# Shaping a nanobody against a ribbon-helix-helix protein

The chemical problem at this site is to cover greasy helical side chains while accommodating the glutamates and histidines beside them. The target is a ribbon-helix-helix domain-containing protein from Hyphomicrobiales, possibly just one domain of it, and the binder is a 124-residue nanobody. Every structure and binding outcome here is computed, not measured.

Target sequence: MCRMFAHQPQSNYDSETRSIRLAGHSTSIRLENVFWTILEEMAAREGLSVGKFVTKLHDEVLEHHGELSNIASLLRCSCVIYVSNAGLDRNLTAPALIAAE

Starting nanobody: EVQLVESGGGLVRAGGSLRLSCAASLRVLRLLVIGMGWFRQDPGKEREFVAAISSSDGSTSYPDSVKGRFTISKDNARNAVYLQMNNLKPEDTAVYYCAVRLFFFSPLSEFSYWGQGTQVTVSS

Computed backbone of the complex, before any changes:
């Protein structure tokens, strides 16, 4: 058992492939696990499964811009924007709880 | 289709105040808005920047012509933006437009979507 590396973080950098329906077709999308975790949070805020959330995001982007050449890139960048927008609220939750005292 | 709906415009005397509101009808893309702002335009002139607010850190920007008199704010839960306009002057008379910036859909310096505008008239 190679346990000298047991304390190294590995799950967030490791990739997972998921099958997502895009424009009526099953599409395989490979992302690092940290992005799947963020997409699941985004989907939960919208009351959607992650698969349906990705489908709706893809469709809304296409509806507005007509094409999308790299869904994985869109999803990763969307995660960065979301965390940037929402991360301040997460960091302020503890100070907000303290302030409510 | 994206719609931005402004409200709160009208006629006011010089020295008065108005509060403009804007709500965007974005679906899941609402999570990806990186900025909101207000512009104004006199007939026959270019649109003038009035105020902007960043979605990520809430930082604001104003030109000197309105700094200290106008305040932009946002409500993340409603995906809405507001413009509090105090000490209004006749030169503030214009059509005021709400705008939003989406990261992927315009040059990074440009707003992607615009409202239909609301008239603000400041009488002497």
């Amino acid at each position: 058992m190679c346990r000298m590396f047991a304390h190294q973080p590995q799950s967030n950098y490791d990739s997972e492939t998921r099958s997502i329906r895009l424009a009526g077709h099953s599409t395989s999308i490979r992302l690092e696990n940290v992005f799947w975790t963020i997409l699941e949070e985004m989907a939960a805020r919208e009351g959607l499964s992650v698969g349906k959330f990705v489908t709706k995001l893809h469709d809304e982007v296409l509806e507005h811009h007509g094409e999308l050449s790299n869904i994985a890139s869109l999803l990763r960048c969307s995660c960065v924007i979301y965390v940037s927008n929402a991360g301040l609220d997460r960091n302020l939750t503890a100070p907000a709880l303290i302030a409510a005292e | 289709e994206v719609q931005l709906v402004e409200s709160g415009g009208g006629l006011v005397r010089a020295g008065g105040s108005l509060r403009l509101s804007c709500a965007a009808s974005l679906r899941v893309l609402r999570l990806l808005v990186i900025g909101m702002g207000w512009f104004r335009q006199d007939p026959g002139k270019e649109r003038e920047f009035v105020a902007a607010i960043s979605s990520s850190d809430g930082s604001t920007s104003y030109p000197d012509s309105v700094k200290g008199r106008f305040t932009i704010s946002k409500d993340n839960a409603r995906n809405a933006v507001y413009l509090q306009m105090n000490n209004l002057k006749p030169e503030d008379t214009a059509v005021y437009y709400c705008a939003v910036r989406l990261f992927f859909f315009s040059p990074l310096s440009e707003f992607s979507y615009w409202g239909q505008g609301t008239q603000v008239t400041v009488s002497s």

Numbering runs sequentially along each chain, without an antibody scheme. At the outset, the binder's CDR1 loop lies across target Phe53, Leu57 and Ile81, between Glu46 and Glu60, while CDR3 reaches Cys77 and His64. Each round mutates the template, meaning the best binder so far.

## Round 1: arginine 27 to tyrosine, leucine 32 to isoleucine

Compared with the template, this CDR1 pair produces much looser predicted binding, with no reliable pose. Tyrosine cannot reproduce Arg27's salt bridges to target Glu60 and Glu63, and isoleucine reshapes a side chain resting on target Ser78 and Ile81. Either could be responsible.

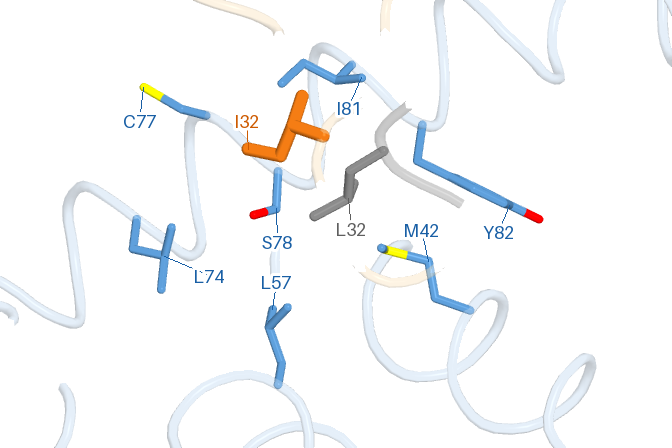
Leucine 32 to isoleucine, overlaid on the template pose near target Ser78 and Ile81, with the old side chain gray, the new orange and target residues blue. Throughout, dashed lines are the polar contacts of just the one model drawn; the text counts only contacts that most of the models share.

## Round 2: serine 56 to lysine, aspartate 57 to lysine, tyrosine 113 to serine

These mutations hurt predicted binding and leave the placement uncertain. The lysines add charge where CDR2 only grazes target Ser84, Asn85 and Leu88, which offer no acidic partner. In CDR3, serine removes a ring that packed against and hydrogen-bonded to target His64.

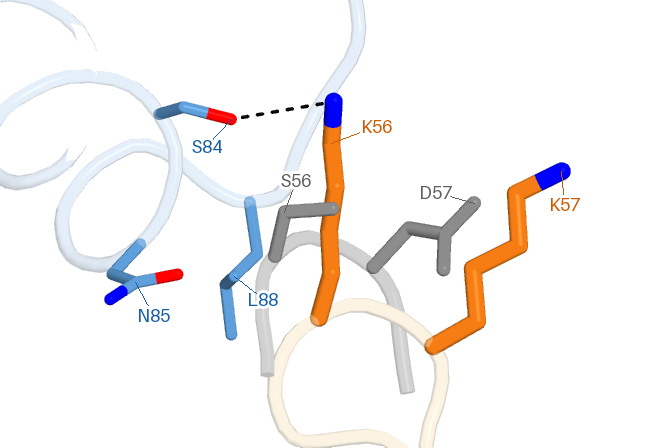
Serine 56 and aspartate 57 to lysine, beside target Ser84, Asn85 and Leu88.

## Round 3: leucine 31 to valine, phenylalanine 104 to serine, phenylalanine 105 to leucine

The computed effect is strongly unfavorable, and no convincing complex forms. Leu31 lay against target Met42, Phe53 and Tyr82, Phe104 against Leu74, Cys77 and Ile81, and Phe105 against Val61, His64 and His65. Shrinking them together probably sacrifices too much hydrophobic burial.

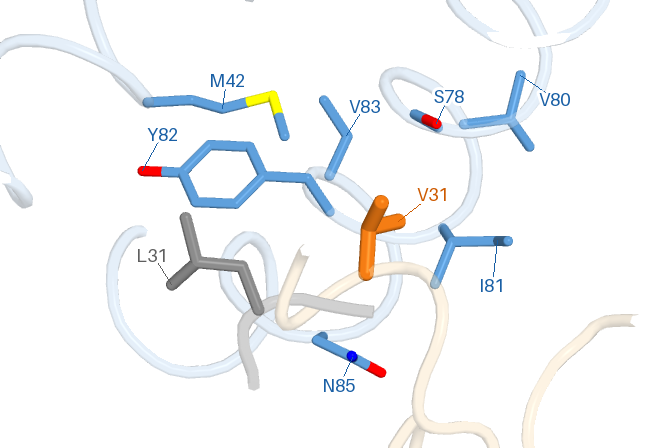
Leucine 31 to valine, overlaid on the template pose near target Met42, Ile81 and Tyr82.

## Round 4: valine 28 to methionine, leucine 31 to tyrosine, phenylalanine 105 to serine

The result is a predicted gain over the template, and all three mutations carry forward. Met28 keeps valine's contacts with target Phe53, Lys56 and Leu57 and adds packing on Glu60. Tyr31 occupies leucine's niche and hydrogen-bonds to target Glu46, while the backbone bond to Asn85 goes. A ring with a polar tip suits a greasy hollow edged by a carboxylate.

Ser105 gives up steady contact, but binder Leu29 now covers target Val61 and His64, and Leu32 moves from Ile81 toward Leu57. Better CDR1 packing plausibly outweighs the lost ring and the lost backbone bonds from Arg27 and Leu29 to target Glu60.

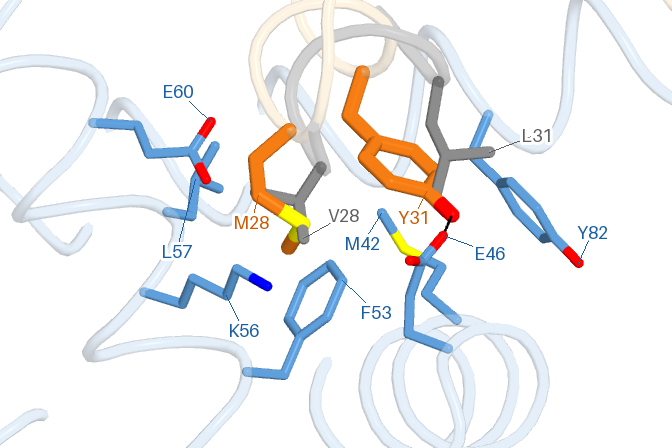
Leucine 31 to tyrosine and valine 28 to methionine, among target Met42, Glu46, Phe53, Leu57 and Glu60.

## Round 5: arginine 30 to lysine, tyrosine 113 to leucine

This variant is predicted to bind more tightly, and it becomes the template. Lys30 preserves the salt bridge to target Glu46. Leu113 loses tyrosine's steady packing on target His64, and binder Phe104 leaves target Leu74, so the contacts do not explain the gain.

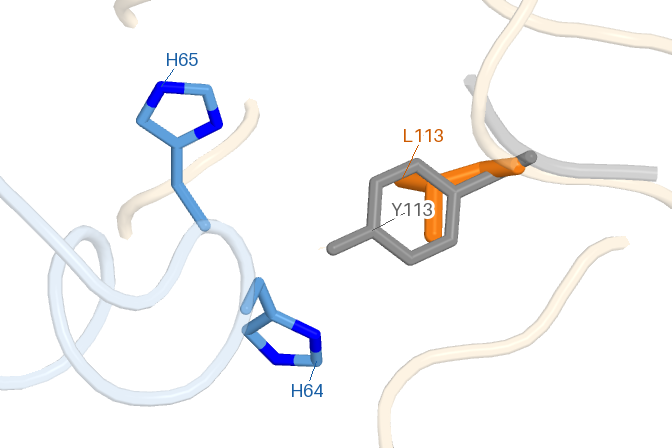
Tyrosine 113 to leucine, near target His64 and His65.

## Round 6: leucine 32 to isoleucine, aspartate 57 to asparagine

The modeling suggests that this pair greatly loosens binding, leaving no dependable pose. Binder Leu32 fitted among target Leu57, Leu74 and Ser78, whereas binder Asp57 merely brushed target Leu88. I suspect isoleucine's branch near the backbone, though that mutation is never tested alone.

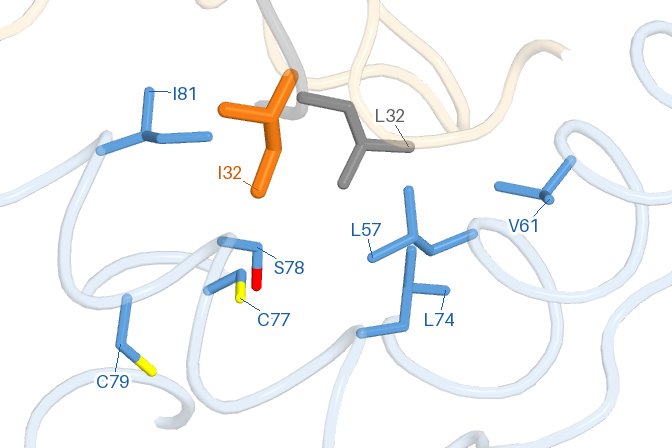
Leucine 32 to isoleucine, overlaid on the template pose among target Leu57, Leu74 and Ser78.

## Round 7: glycine 35 to alanine, phenylalanine 103 to valine

Against the template, these mutations produce tighter predicted binding, and both are kept. Phe103 had come to lie on target Leu74 and Cys77, and valine retains only Cys77. Position 35 makes no steady contact either way. Alanine might stiffen the end of CDR1, but the contacts offer no explanation.

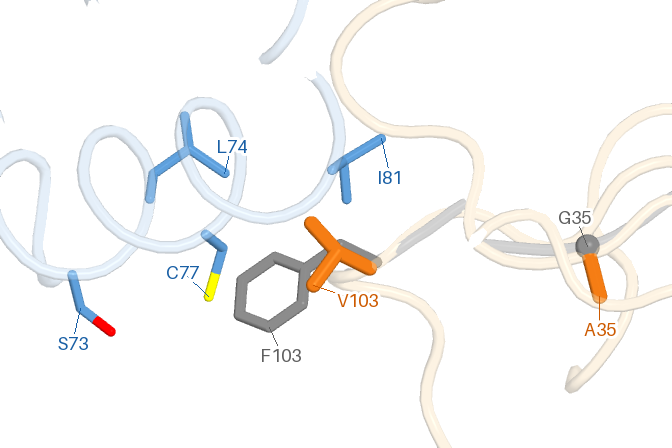
Phenylalanine 103 to valine and glycine 35 to alanine, with target Leu74, Cys77 and Ile81.

## Round 8: methionine 28 to aspartate, tyrosine 31 to lysine

This pair badly hurts predicted binding, and the binder finds no settled position. Both original side chains packed on target Phe53 and Glu46. Burying charges there is probably costly, especially an aspartate between target Glu46 and Glu60.

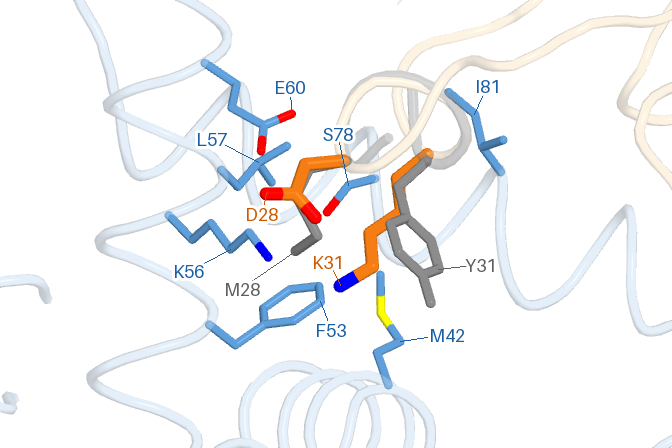
Methionine 28 to aspartate and tyrosine 31 to lysine, overlaid on the template pose near target Met42, Phe53 and Glu60.

## Round 9: tyrosine 31 to phenylalanine, leucine 32 to tyrosine

The predicted effect is unfavorable. Phe31 still packs on target Met42 and Phe53 and gains Leu57, but loses Tyr82 and the hydrogen bond to Glu46. Tyr32 adds target Val61 and a hydrogen bond to the Leu74 backbone. In CDR3, Phe104 regains target Leu74 while Val103 leaves Cys77. The missing hydroxyl at 31 or crowding at 32 may outweigh the new contacts.

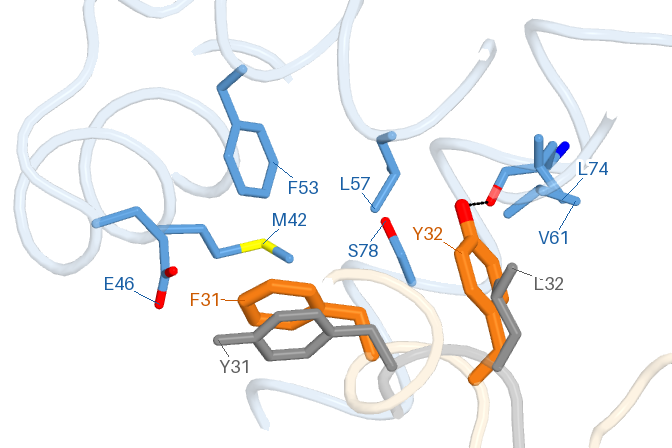
Tyrosine 31 to phenylalanine and leucine 32 to tyrosine, among target Glu46, Phe53, Leu57 and Leu74.

## Round 10: leucine 26 to valine, leucine 32 to glutamine

The result is a large predicted loss, without a trustworthy pose. Leu26 hardly reached target Glu60, so the likelier cause is glutamine's amide, which would be poorly satisfied between target Leu57 and Leu74.

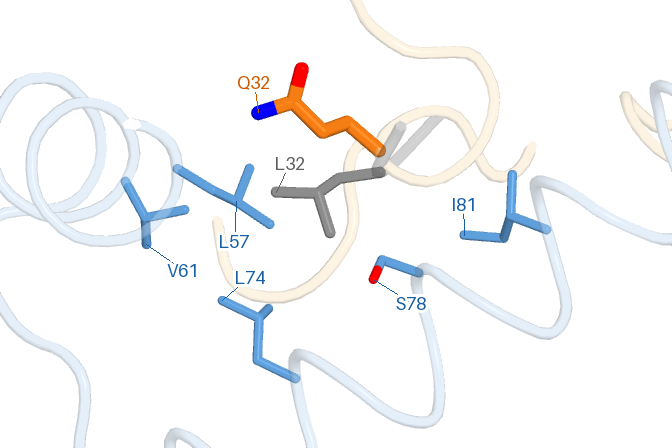
Leucine 32 to glutamine, overlaid on the template pose near target Leu57, Val61 and Leu74.

## Round 11: arginine 27 to asparagine, methionine 28 to tyrosine, valine 103 to arginine

This variant is expected to bind far less tightly, although it still docks. Asn27 exchanges the salt bridge to target Glu60 for a hydrogen bond, and binder Leu29 regains its backbone bond there. Tyr28 keeps methionine's partners and adds target Leu48, while Arg103 stays on target Cys77. The contacts scarcely account for so large a loss, though charge has moved from an acidic patch to a nonpolar one.

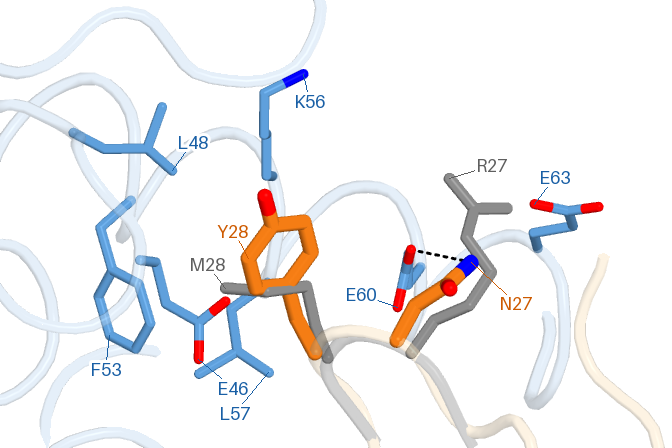
Methionine 28 to tyrosine and arginine 27 to asparagine, near target Leu48, Phe53, Glu60 and Glu63.

## Round 12: leucine 32 to asparagine, phenylalanine 104 to leucine

The modeling suggests much looser binding, with no clear docking arrangement. Asparagine brings a short polar group to target Leu57 and Leu74. Leucine removes the ring that by now lies on target Val61 and His65. Both could weaken hydrophobic packing.

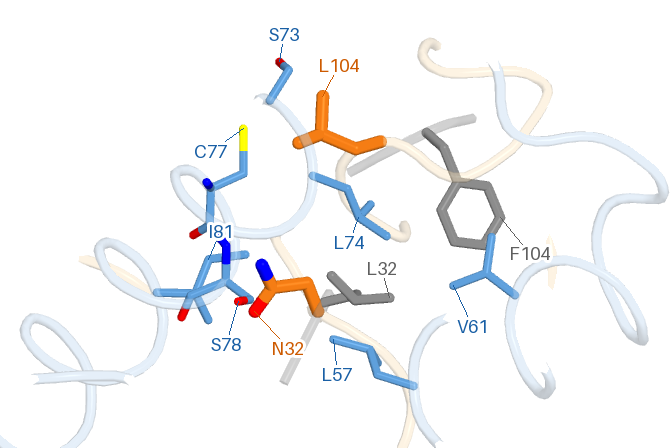
Leucine 32 to asparagine and phenylalanine 104 to leucine, overlaid on the template pose near target Leu57, Val61 and Leu74.

## Round 13: valine 33 to threonine, leucine 113 to asparagine

Relative to the template, this pair produces looser predicted binding. Thr33, like valine, only skims target Ile81. Leu113 rests on target His64 in the current model, and asparagine keeps that contact and adds a hydrogen bond. The bond may not repay the cost of stripping water from the amide.

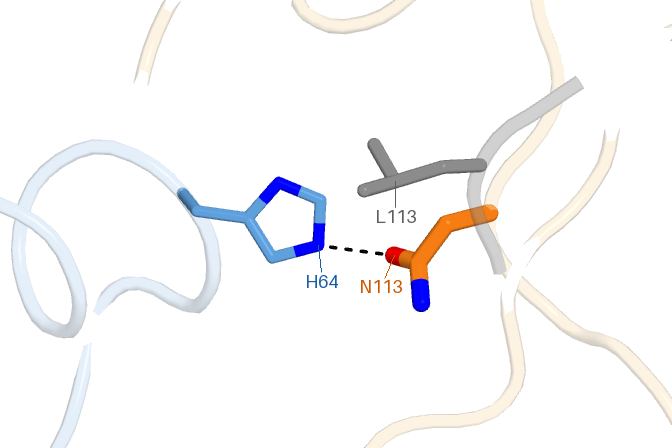
Leucine 113 to asparagine, beside target His64.

## Round 14: tyrosine 31 to lysine, leucine 32 to phenylalanine

These mutations severely hurt predicted binding, and no credible pose emerges. Lysine might pair with target Glu46 but cannot supply a ring against Met42, Phe53 and Tyr82. Phenylalanine may also be too bulky for leucine's place among target Leu57, Leu74 and Ser78.

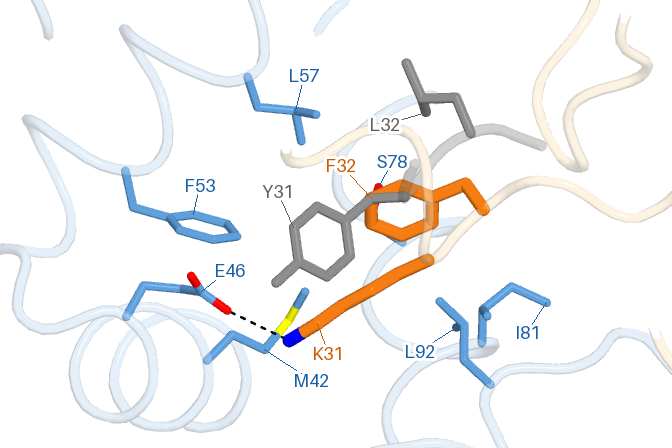
Tyrosine 31 to lysine and leucine 32 to phenylalanine, with target Met42, Glu46, Phe53 and Leu57.

## Round 15: methionine 36 to serine, serine 56 to methionine

The computed effect is favorable, and this becomes the template. In CDR2, Ser56 only grazed target Ser84, whereas methionine reaches Ile81, and framework Asn76 gains a hydrogen bond to target Asn85. Position 36 has no steady contact before or after. The wider footprint is a plausible explanation, though Ser36 could contribute indirectly.

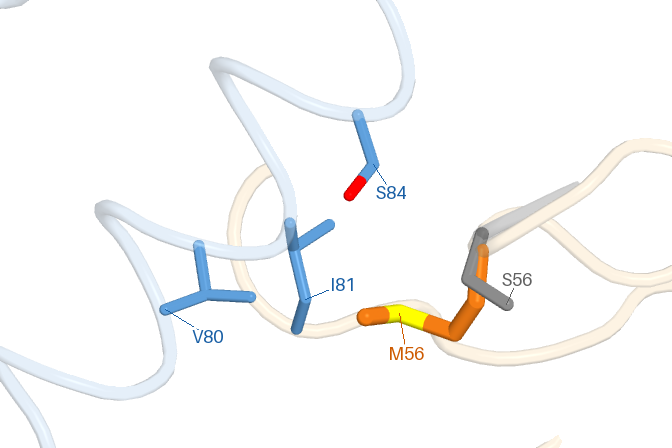
Serine 56 to methionine, beside target Val80, Ile81 and Ser84.

## Round 16: leucine 29 to asparagine, valine 103 to tryptophan

The result is a steep predicted loss, with the pose unresolved. Asparagine removes CDR1's nonpolar cover from target Val61 and His64. Tryptophan may crowd target Cys77, although phenylalanine once fitted there.

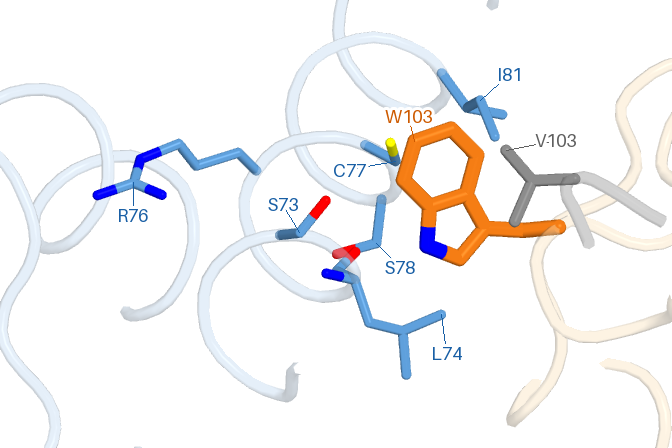
Valine 103 to tryptophan, overlaid on the template pose near target Leu74, Cys77 and Ile81.

## Round 17: leucine 102 to lysine, phenylalanine 104 to leucine

This CDR3 variant is predicted to bind much less tightly, and it cannot be placed reliably. Leu102 made only glancing contact with target His64, while Phe104 packed on Val61, His64 and His65. The lost ring is a shared suspect with round 12, but the added charge could also matter.

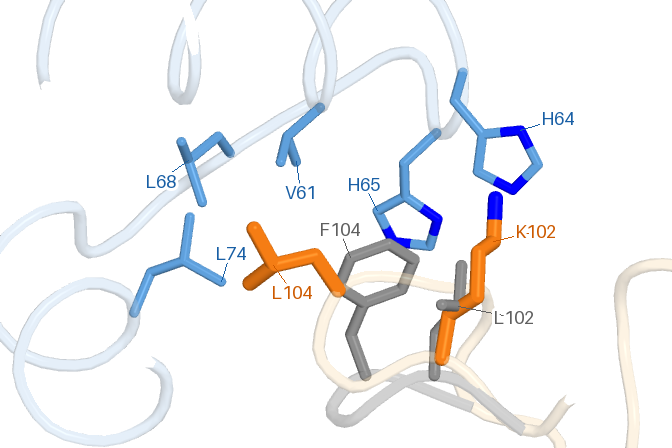
Phenylalanine 104 to leucine and leucine 102 to lysine, overlaid on the template pose near target Val61, His64 and His65.

## Round 18: arginine 27 to glutamate, leucine 102 to tyrosine

The modeled complex suggests that these mutations sharply loosen binding. The pose shifts, neither new residue holds a steady contact, and binder Asn76 loses its bond to target Asn85. Repulsion is a likely cause, since glutamate replaces the arginine that paired with target Glu60 and Glu63.

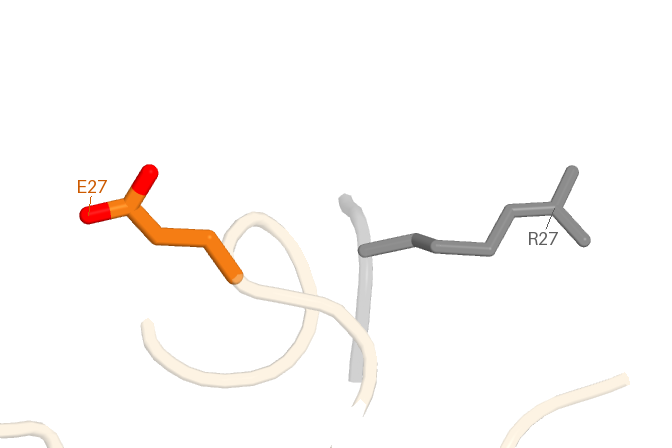
Arginine 27 to glutamate, with the old binder overlaid on the new pose and no target residue close enough to draw.

## Round 19: leucine 29 to isoleucine, serine 54 to glycine

Compared with the template, this pair produces looser predicted binding. Ile29 keeps target Val61 but trades His64 for Glu60, while position 54 stays at the fringe of target Leu88. Binder Met56 gains target Ser84, but Asn76 again loses its bond to Asn85. Isoleucine may fit less well, or glycine may make CDR2 too flexible.

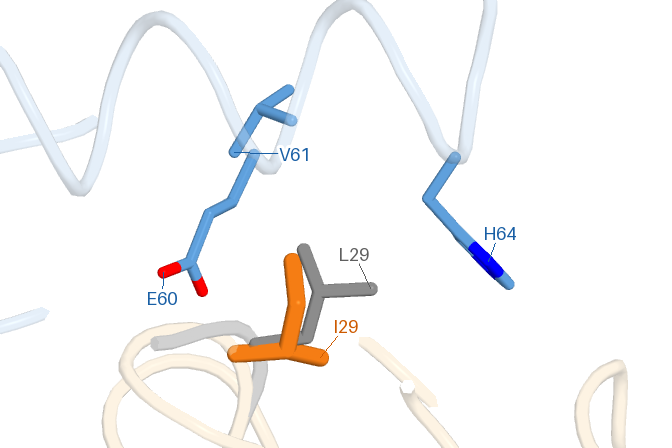
Leucine 29 to isoleucine, beside target Glu60, Val61 and His64.

## The resulting design

The best design is the round 15 template, carrying the mutations from rounds 4, 5, 7 and 15. Its modeled interface is confident, and it is predicted to bind far better than the starting nanobody.

Final nanobody: EVQLVESGGGLVRAGGSLRLSCAASLRMLKYLVIASGWFRQDPGKEREFVAAISSMDGSTSYPDSVKGRFTISKDNARNAVYLQMNNLKPEDTAVYYCAVRLVFSSPLSEFSLWGQGTQVTVSS

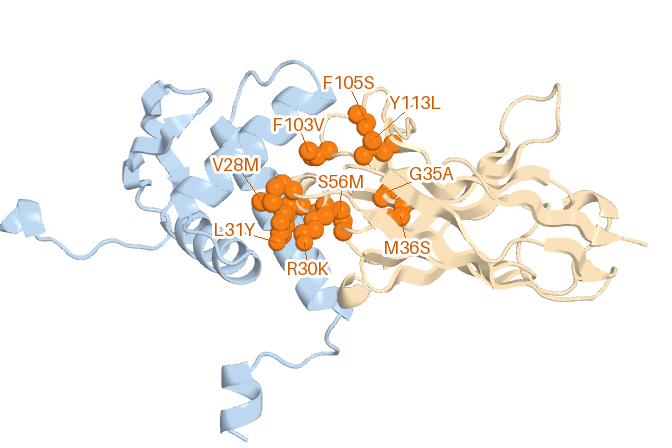
The final complex, with the target pale blue, the binder pale orange and side chains that differ from the start as orange spheres.

## What this target wants

The predictions favor a hydrophobic CDR1 flanked by positive charge. Binder Arg27 pairs with target Glu60 and Glu63, and Lys30 with Glu46. Between them, flexible Met28 covers target Phe53 and Leu57, and Leu29 covers Val61 and His64. Tyr31 puts its ring against target Met42, Phe53 and Tyr82 and its hydroxyl on Glu46. Leucine is favored at 32, against target Leu57, Leu74 and Ser78, since every variant replacing it fares worse.

Around this core, the models favor aromatic Phe104 against target Val61 and the histidines, small Val103 on Cys77, Leu113 on His64, and Ile34 and Met56 on Ile81. Framework Asn76 supplies hydrogen bonds to target Asn85 and Asp89.

The predictions discourage losing the positive charge at binder position 27, putting charges at 28 or 31, placing amides at 29 or 32, and shrinking 104. Extra contacts do not guarantee a predicted gain. Because mutations always came in groups, each single-position preference remains an inference.